Scientist: What sort of surface does the binder cover? Our target is a GatB/YqeY domain-containing protein from Paenisporosarcina, and the binder is an 83-residue miniprotein.

Target: MLKEKLKAEFKSAMRNKEVLKKGILTMIISNITTAEKEKGTELTEIEVLAIVQRELKQTKQALVEAEKAERQDNIDYGKEKIAIIESYLPQMMTADEIRALLVENGIGSGTNMGEAMKVIKPLVAGKADNALVSKTVKEVIA

Starting binder: SREEILELLDEAMDFIMEGSSLPEAIIIQELLYDMADESPHAEIIREIVELIKEYYERGDEDAERLLEEIREKFEELKERASQ

Predicted complex (target, then binder):
Amino acid sequence: MLKEKLKAEFKSAMRNKEVLKKGILTMIISNITTAEKEKGTELTEIEVLAIVQRELKQTKQALVEAEKAERQDNIDYGKEKIAIIESYLPQMMTADEIRALLVENGIGSGTNMGEAMKVIKPLVAGKADNALVSKTVKEVIA
Amino acid sequence: SREEILELLDEAMDFIMEGSSLPEAIIIQELLYDMADESPHAEIIREIVELIKEYYERGDEDAERLLEEIREKFEELKERASQ
């Protein structure tokens, strides 16, 4: 389960003195612990996944700000954080995999954007980056 | 495995003695609880967790005493786990 994977990764980061990874895992696991206290029970796998995905989203937003500011050190830091967080998620669908799924479900050139998103969103829920899905749909329906 | 348990105990002890932040200490407590669920040494592990909680709750007033008590319990656990 993802929570146990995160704890195992924290043990490894602690052992190997991986400061950045340890800090990221500390924040994620602390958020899980806080949510469990508020809920009164353990989080489900879906709830844990949502916390990790929210952290990824926030980190990607910080990278966008770093790119706007043209601060190379912050850009490099943001990219490293994203790579670490992504390594904890289930393998996300690639653009090619999303494209294949769209074709399998009859989405092609000329399909309405709203119709395409209505079809594909439930199929990729939790398995694909929302921005990549939107980009890939736009490419396929053009 | 027994070697992984002893290694984790040593790393956890180092983190506590170096003044780990409260969020890191909470994670270490969770790791120790997980270890207790899989260990014949569950009671002493839970005692260590309670001492760590007390250390972070009491602040500086009892800090040296609690750290020494935690260290002693870690050493006791390591000896039992080595048998």

Colleague: A helical face where the target's hydrophobic Phe10, Met14 and Ile29 lie among polar residues such as Thr26 and positive ones such as Lys7, Lys11 and Arg15. Every structure and binding effect here is computed, not measured. The starting binder has no reliable placement on the target.

Scientist: In the first round, does serine in place of Phe15, on the binder's first helix, cost us predicted binding?

Colleague: No, it gains a great deal and becomes the working design. The binder now settles into position, yet Ser15 makes no lasting contact. Perhaps the bulky ring was in the way.

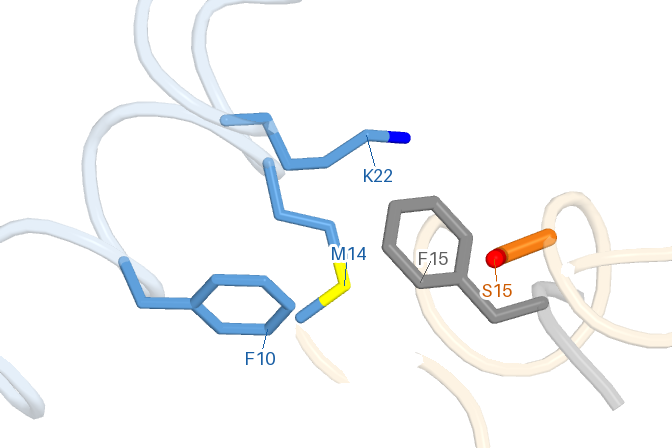
Serine in place of Phe15 near the target's Phe10, Met14 and Lys22, with the old side chain gray, the new one orange and target residues blue. Here and below, any dashes link polar atoms that lie close in one sampled model; the description keeps to bonds found in a majority of the models.

Scientist: Does glutamine in place of Glu11, on the same helix, tighten or loosen the modelled complex?

Colleague: Neither, so Glu11 stays. Both side chains rest against the target's Met14 and Arg15. Neutral glutamine gives up the contact and salt bridge with the target's Lys17, which seem dispensable.

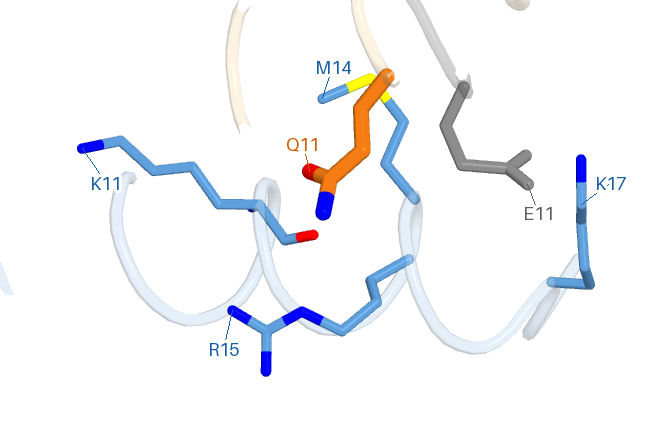
Glutamine in place of Glu11, with the target's Lys11, Met14, Arg15 and Lys17.

Scientist: Is the target predicted to be bound less tightly with aspartate in place of Glu11?

Colleague: No, more tightly, and we carry it forward. The shorter acid still touches the target's Met14 and Arg15, but pairs with Arg15 instead of Lys17. Elsewhere, the binder's Glu24 leaves the target's Phe10 and Lys22 for Thr26, and the binder's Leu31 reaches the target's Lys7. The benefit may come from this wider adjustment.

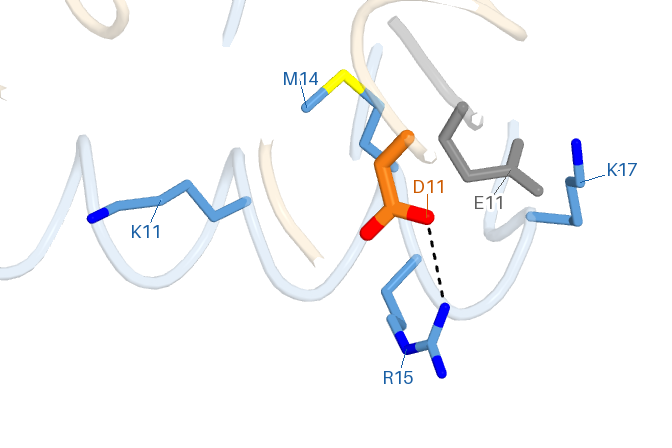
Aspartate in place of Glu11, with the target's Lys11, Met14, Arg15 and Lys17.

Scientist: Does tryptophan in place of Asp11 sacrifice predicted binding strength?

Colleague: Yes, heavily. The ring lies against the target's Phe10 and Met14 but loses Arg15, salt bridge included, while the binder's Ile28 comes off Met14. Since neutral glutamine was tolerated, I suspect bulk more than lost charge.

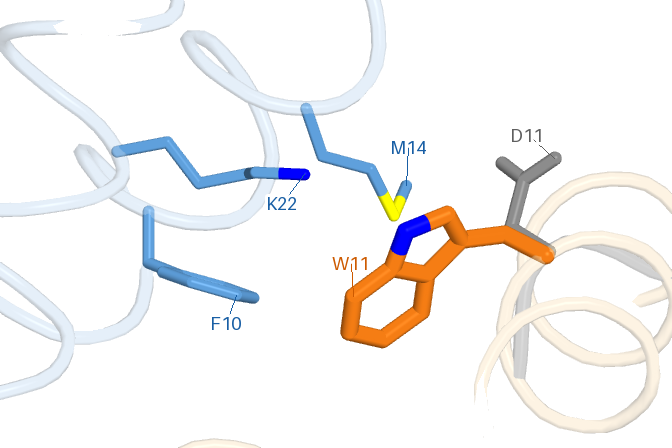
Tryptophan in place of Asp11, the old binder overlaid on the new pose, with the target's Phe10, Met14 and Lys22.

Scientist: Give me a call on lysine in place of Leu8, in the first helix: keep, cut, or indifferent?

Colleague: Cut; predicted binding is far worse. Leucine leans on the target's Lys11, whereas the lysine variant finds no dependable placement. A positive charge is probably repelled by this already positive patch.

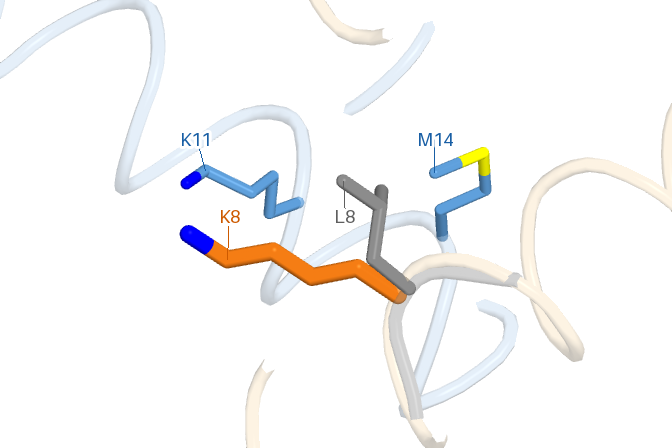
Lysine in place of Leu8, overlaid on the earlier pose, with the target's Lys11 and Met14.

Scientist: How does leucine in place of Glu24, on the second helix, stack up against the working design?

Colleague: Far behind in predicted binding. Glutamate sits against the target's Thr26; with leucine, the binding arrangement becomes uncertain. Glu24 has no salt bridge in the working design, so its contacts don't explain so large a loss.

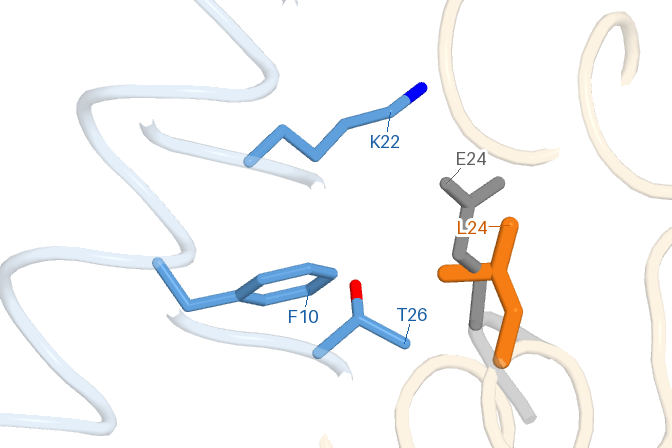
Leucine in place of Glu24, with the target's Phe10, Lys22 and Thr26.

Scientist: Does arginine in place of Glu24 cost us anything in the predictions?

Colleague: Yes, a lot. The fit against the target's Thr26 gives way to an unsettled complex. Reversing the charge near the target's Lys22 could hurt, though repulsion can't account for leucine's result.

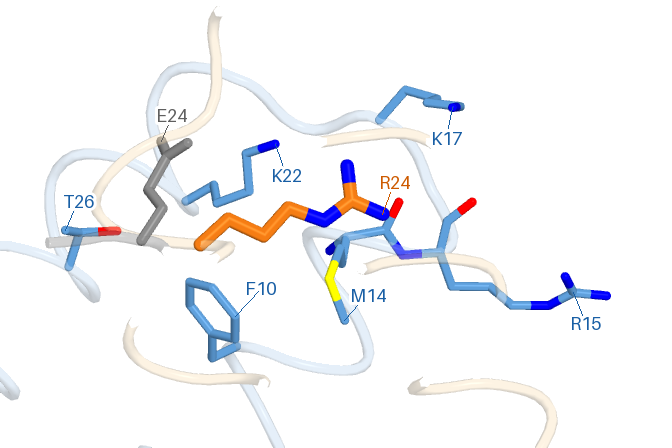
Arginine in place of Glu24, overlaid on the earlier pose, with target residues including Phe10, Lys22 and Thr26.

Scientist: Does proline in place of Glu30, also on the second helix, tighten or loosen the modelled complex?

Colleague: It loosens it greatly. Glutamate touches the target's Lys7 and forms a salt bridge with it; with proline, no convincing placement emerges. Proline removes the charge and lacks the backbone hydrogen that a helix uses for bonding, so either could be responsible.

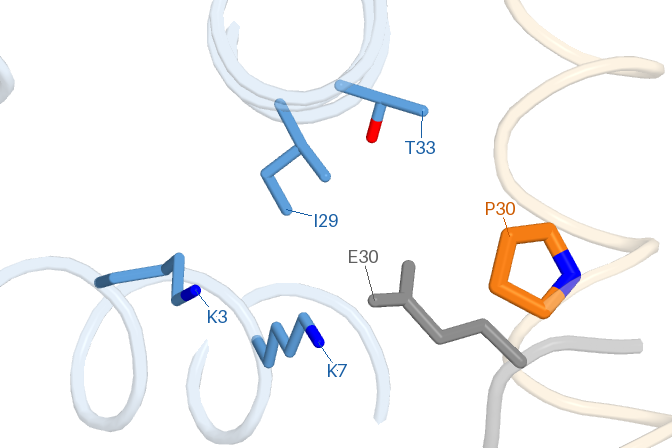
Proline in place of Glu30, with the target's Lys3, Lys7, Ile29 and Thr33.

Scientist: Should we expect the target to be bound less tightly with tryptophan in place of Glu24?

Colleague: Yes, much less. Again the binder loses its defined position, and with it the contact to the target's Thr26. Aliphatic, positive and aromatic replacements all fare badly, suggesting that the acid itself suits this positively charged neighborhood.

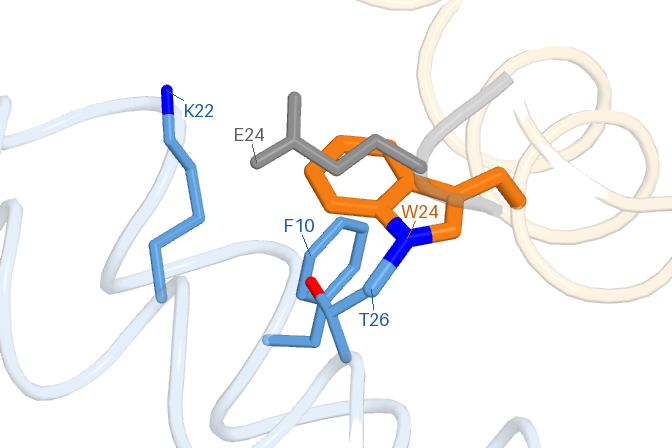
Tryptophan in place of Glu24, with the target's Phe10, Lys22 and Thr26.

Scientist: Does tyrosine in place of Ile27, on the second helix, sacrifice computed binding strength?

Colleague: Yes, plainly. Isoleucine nestles against the target's Phe10, Thr26 and Ile29; tyrosine keeps Phe10 and Ile29 but not Thr26. The binder's Leu31 also leaves the target's Lys7 and Lys11, and the binder's Asp34 loses its salt bridge to Lys7. The ring may be shifting the helix.

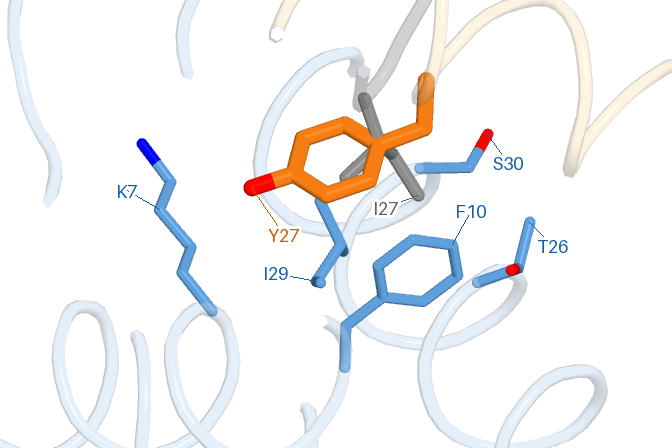
Tyrosine in place of Ile27, with the target's Lys7, Phe10, Thr26, Ile29 and Ser30.

Scientist: What's your call on glutamate in place of Ile27?

Colleague: Cut; predicted binding drops sharply. Like tyrosine, it touches the target's Phe10 and Ile29 without Thr26, and the binder's Leu31 and Asp34 lose their hold on the target's Lys7. Putting a charge against hydrophobic side chains probably adds a penalty for shedding water.

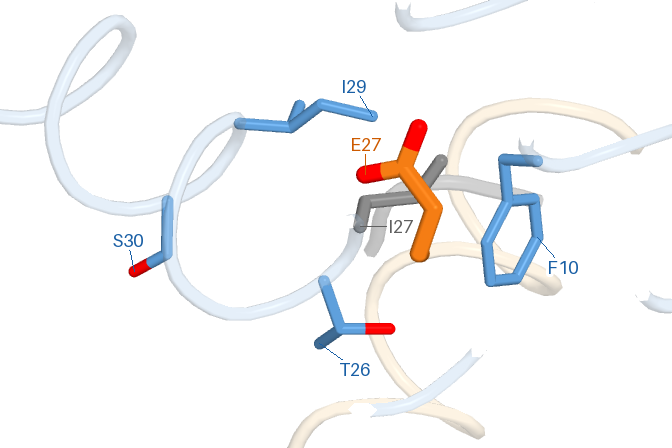
Glutamate in place of Ile27, with the target's Phe10, Thr26, Ile29 and Ser30.

Scientist: How does tyrosine in place of Leu31, one turn along, compare with the working design?

Colleague: It's far behind in the predictions. Leucine fits against the target's Lys7, Phe10 and Lys11. Tyrosine retains Phe10 and Lys11 and hydrogen-bonds to the backbone of Lys7, but the salt bridge from the binder's Asp34 to Lys7 disappears. The new bond apparently can't offset a poorer fit.

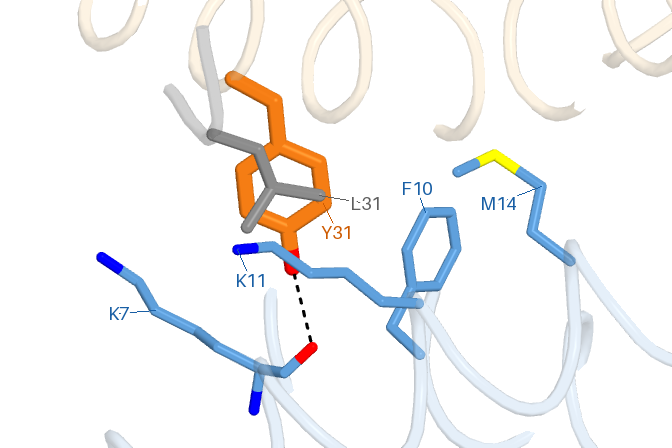
Tyrosine in place of Leu31, with the target's Lys7, Phe10, Lys11 and Met14.

Scientist: Does isoleucine in place of Pro23, early in the second helix, cost us predicted binding?

Colleague: Yes, binding is lost. Proline only grazes the target's Thr26 and Ser30, while isoleucine makes firmer contact with Thr26, so the contacts don't explain it. Proline may help shape the start of the helix.

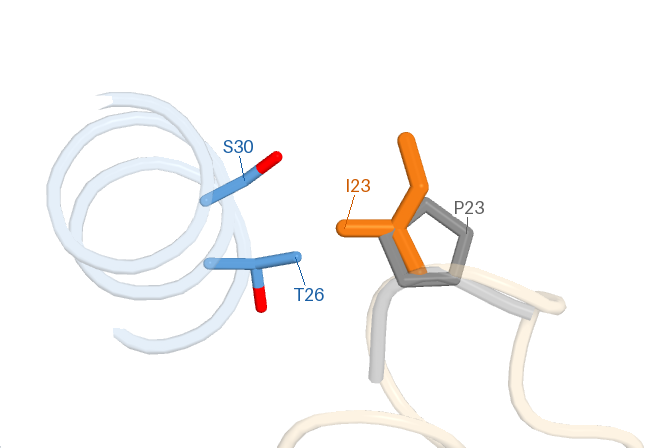
Isoleucine in place of Pro23, with the target's Thr26 and Ser30.

Scientist: Does glutamine in place of Glu7, on the first helix, tighten or loosen the modelled complex?

Colleague: Neither, and we retain Glu7. Glutamine still lies along the target's Arg15 without the salt bridge, and the binder's Leu31 slips off the target's Lys7. That charge pair seems to add little, perhaps because water competes for it.

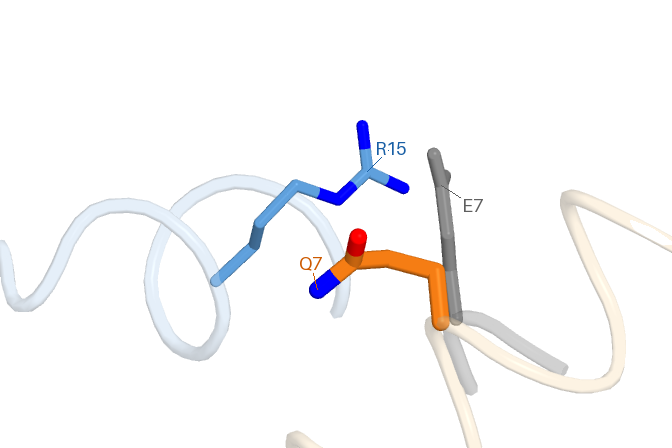
Glutamine in place of Glu7, with the target's Arg15.

Scientist: Is the target expected to be bound less tightly with serine in place of Ile27?

Colleague: No, about equally, so Ile27 stays. Serine keeps the target's Phe10 and Ile29 and loses Thr26, just as tyrosine and glutamate do, so that loss alone can't explain their results. Here the binder's Pro23 closes onto the target's Thr26 and Met27, and the binder's Glu24 reaches Phe10. A small, neutral side chain may let its neighbors compensate.

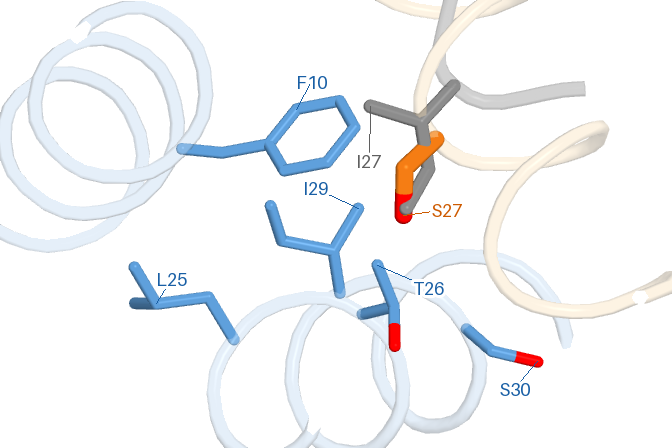
Serine in place of Ile27, with the target's Phe10, Leu25, Thr26, Ile29 and Ser30.

Scientist: Does phenylalanine in place of Leu8 sacrifice predicted strength?

Colleague: No, strength improves, and we keep it. The ring preserves leucine's contact with the target's Lys11 and extends to Met14, plausibly covering more hydrophobic surface without adding charge. The binder's Glu30 also gains a hydrogen bond to the target's Thr33, while the binder's Glu18 loses a salt bridge to the target's Lys17.

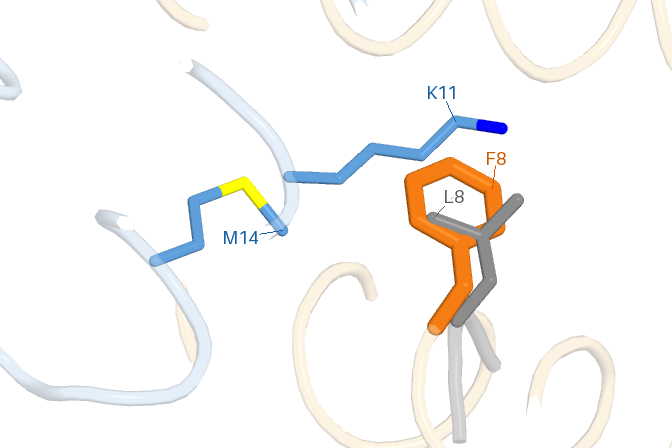
Phenylalanine in place of Leu8, with the target's Lys11 and Met14.

Scientist: Which design comes out best overall?

Colleague: The one with serine in place of Phe15, aspartate in place of Glu11 and phenylalanine in place of Leu8. Its predicted binding is far better than the start's, with a confidently modelled interface.

Final binder: SREEILEFLDDAMDSIMEGSSLPEAIIIQELLYDMADESPHAEIIREIVELIKEYYERGDEDAERLLEEIREKFEELKERASQ

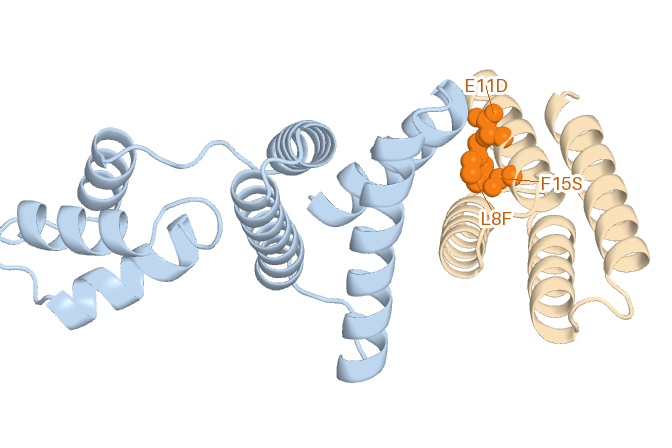
The whole final complex, with the target pale blue, the binder pale orange and side chains that differ from the start as orange spheres.

Scientist: So what does this target want from a binder?

Colleague: The predictions favor a hydrophobic center with acidic surroundings. On the binder's first helix, they favor phenylalanine at 8 against the target's Lys11 and Met14, a short acid at 11 beside Met14 and Arg15, and small serine at 15. Position 7 accepts glutamate or glutamine.

On the second helix, the binder's Ile27 and Leu31 cover the target's Phe10, though serine also serves at 27, and the binder's Ile28 meets the target's Met14. The predictions favor keeping the binder's Pro23 and especially Glu24 near the target's Thr26, along with Glu30. The binder's Asp34 pairs with the target's Lys7 despite lying near the like-charged Glu4, but was never changed itself.

They disfavor large rings at binder positions 11, 15, 24, 27 and 31, positive charge at 8 or 24, leucine at 24, an acid at 27 and proline at 30.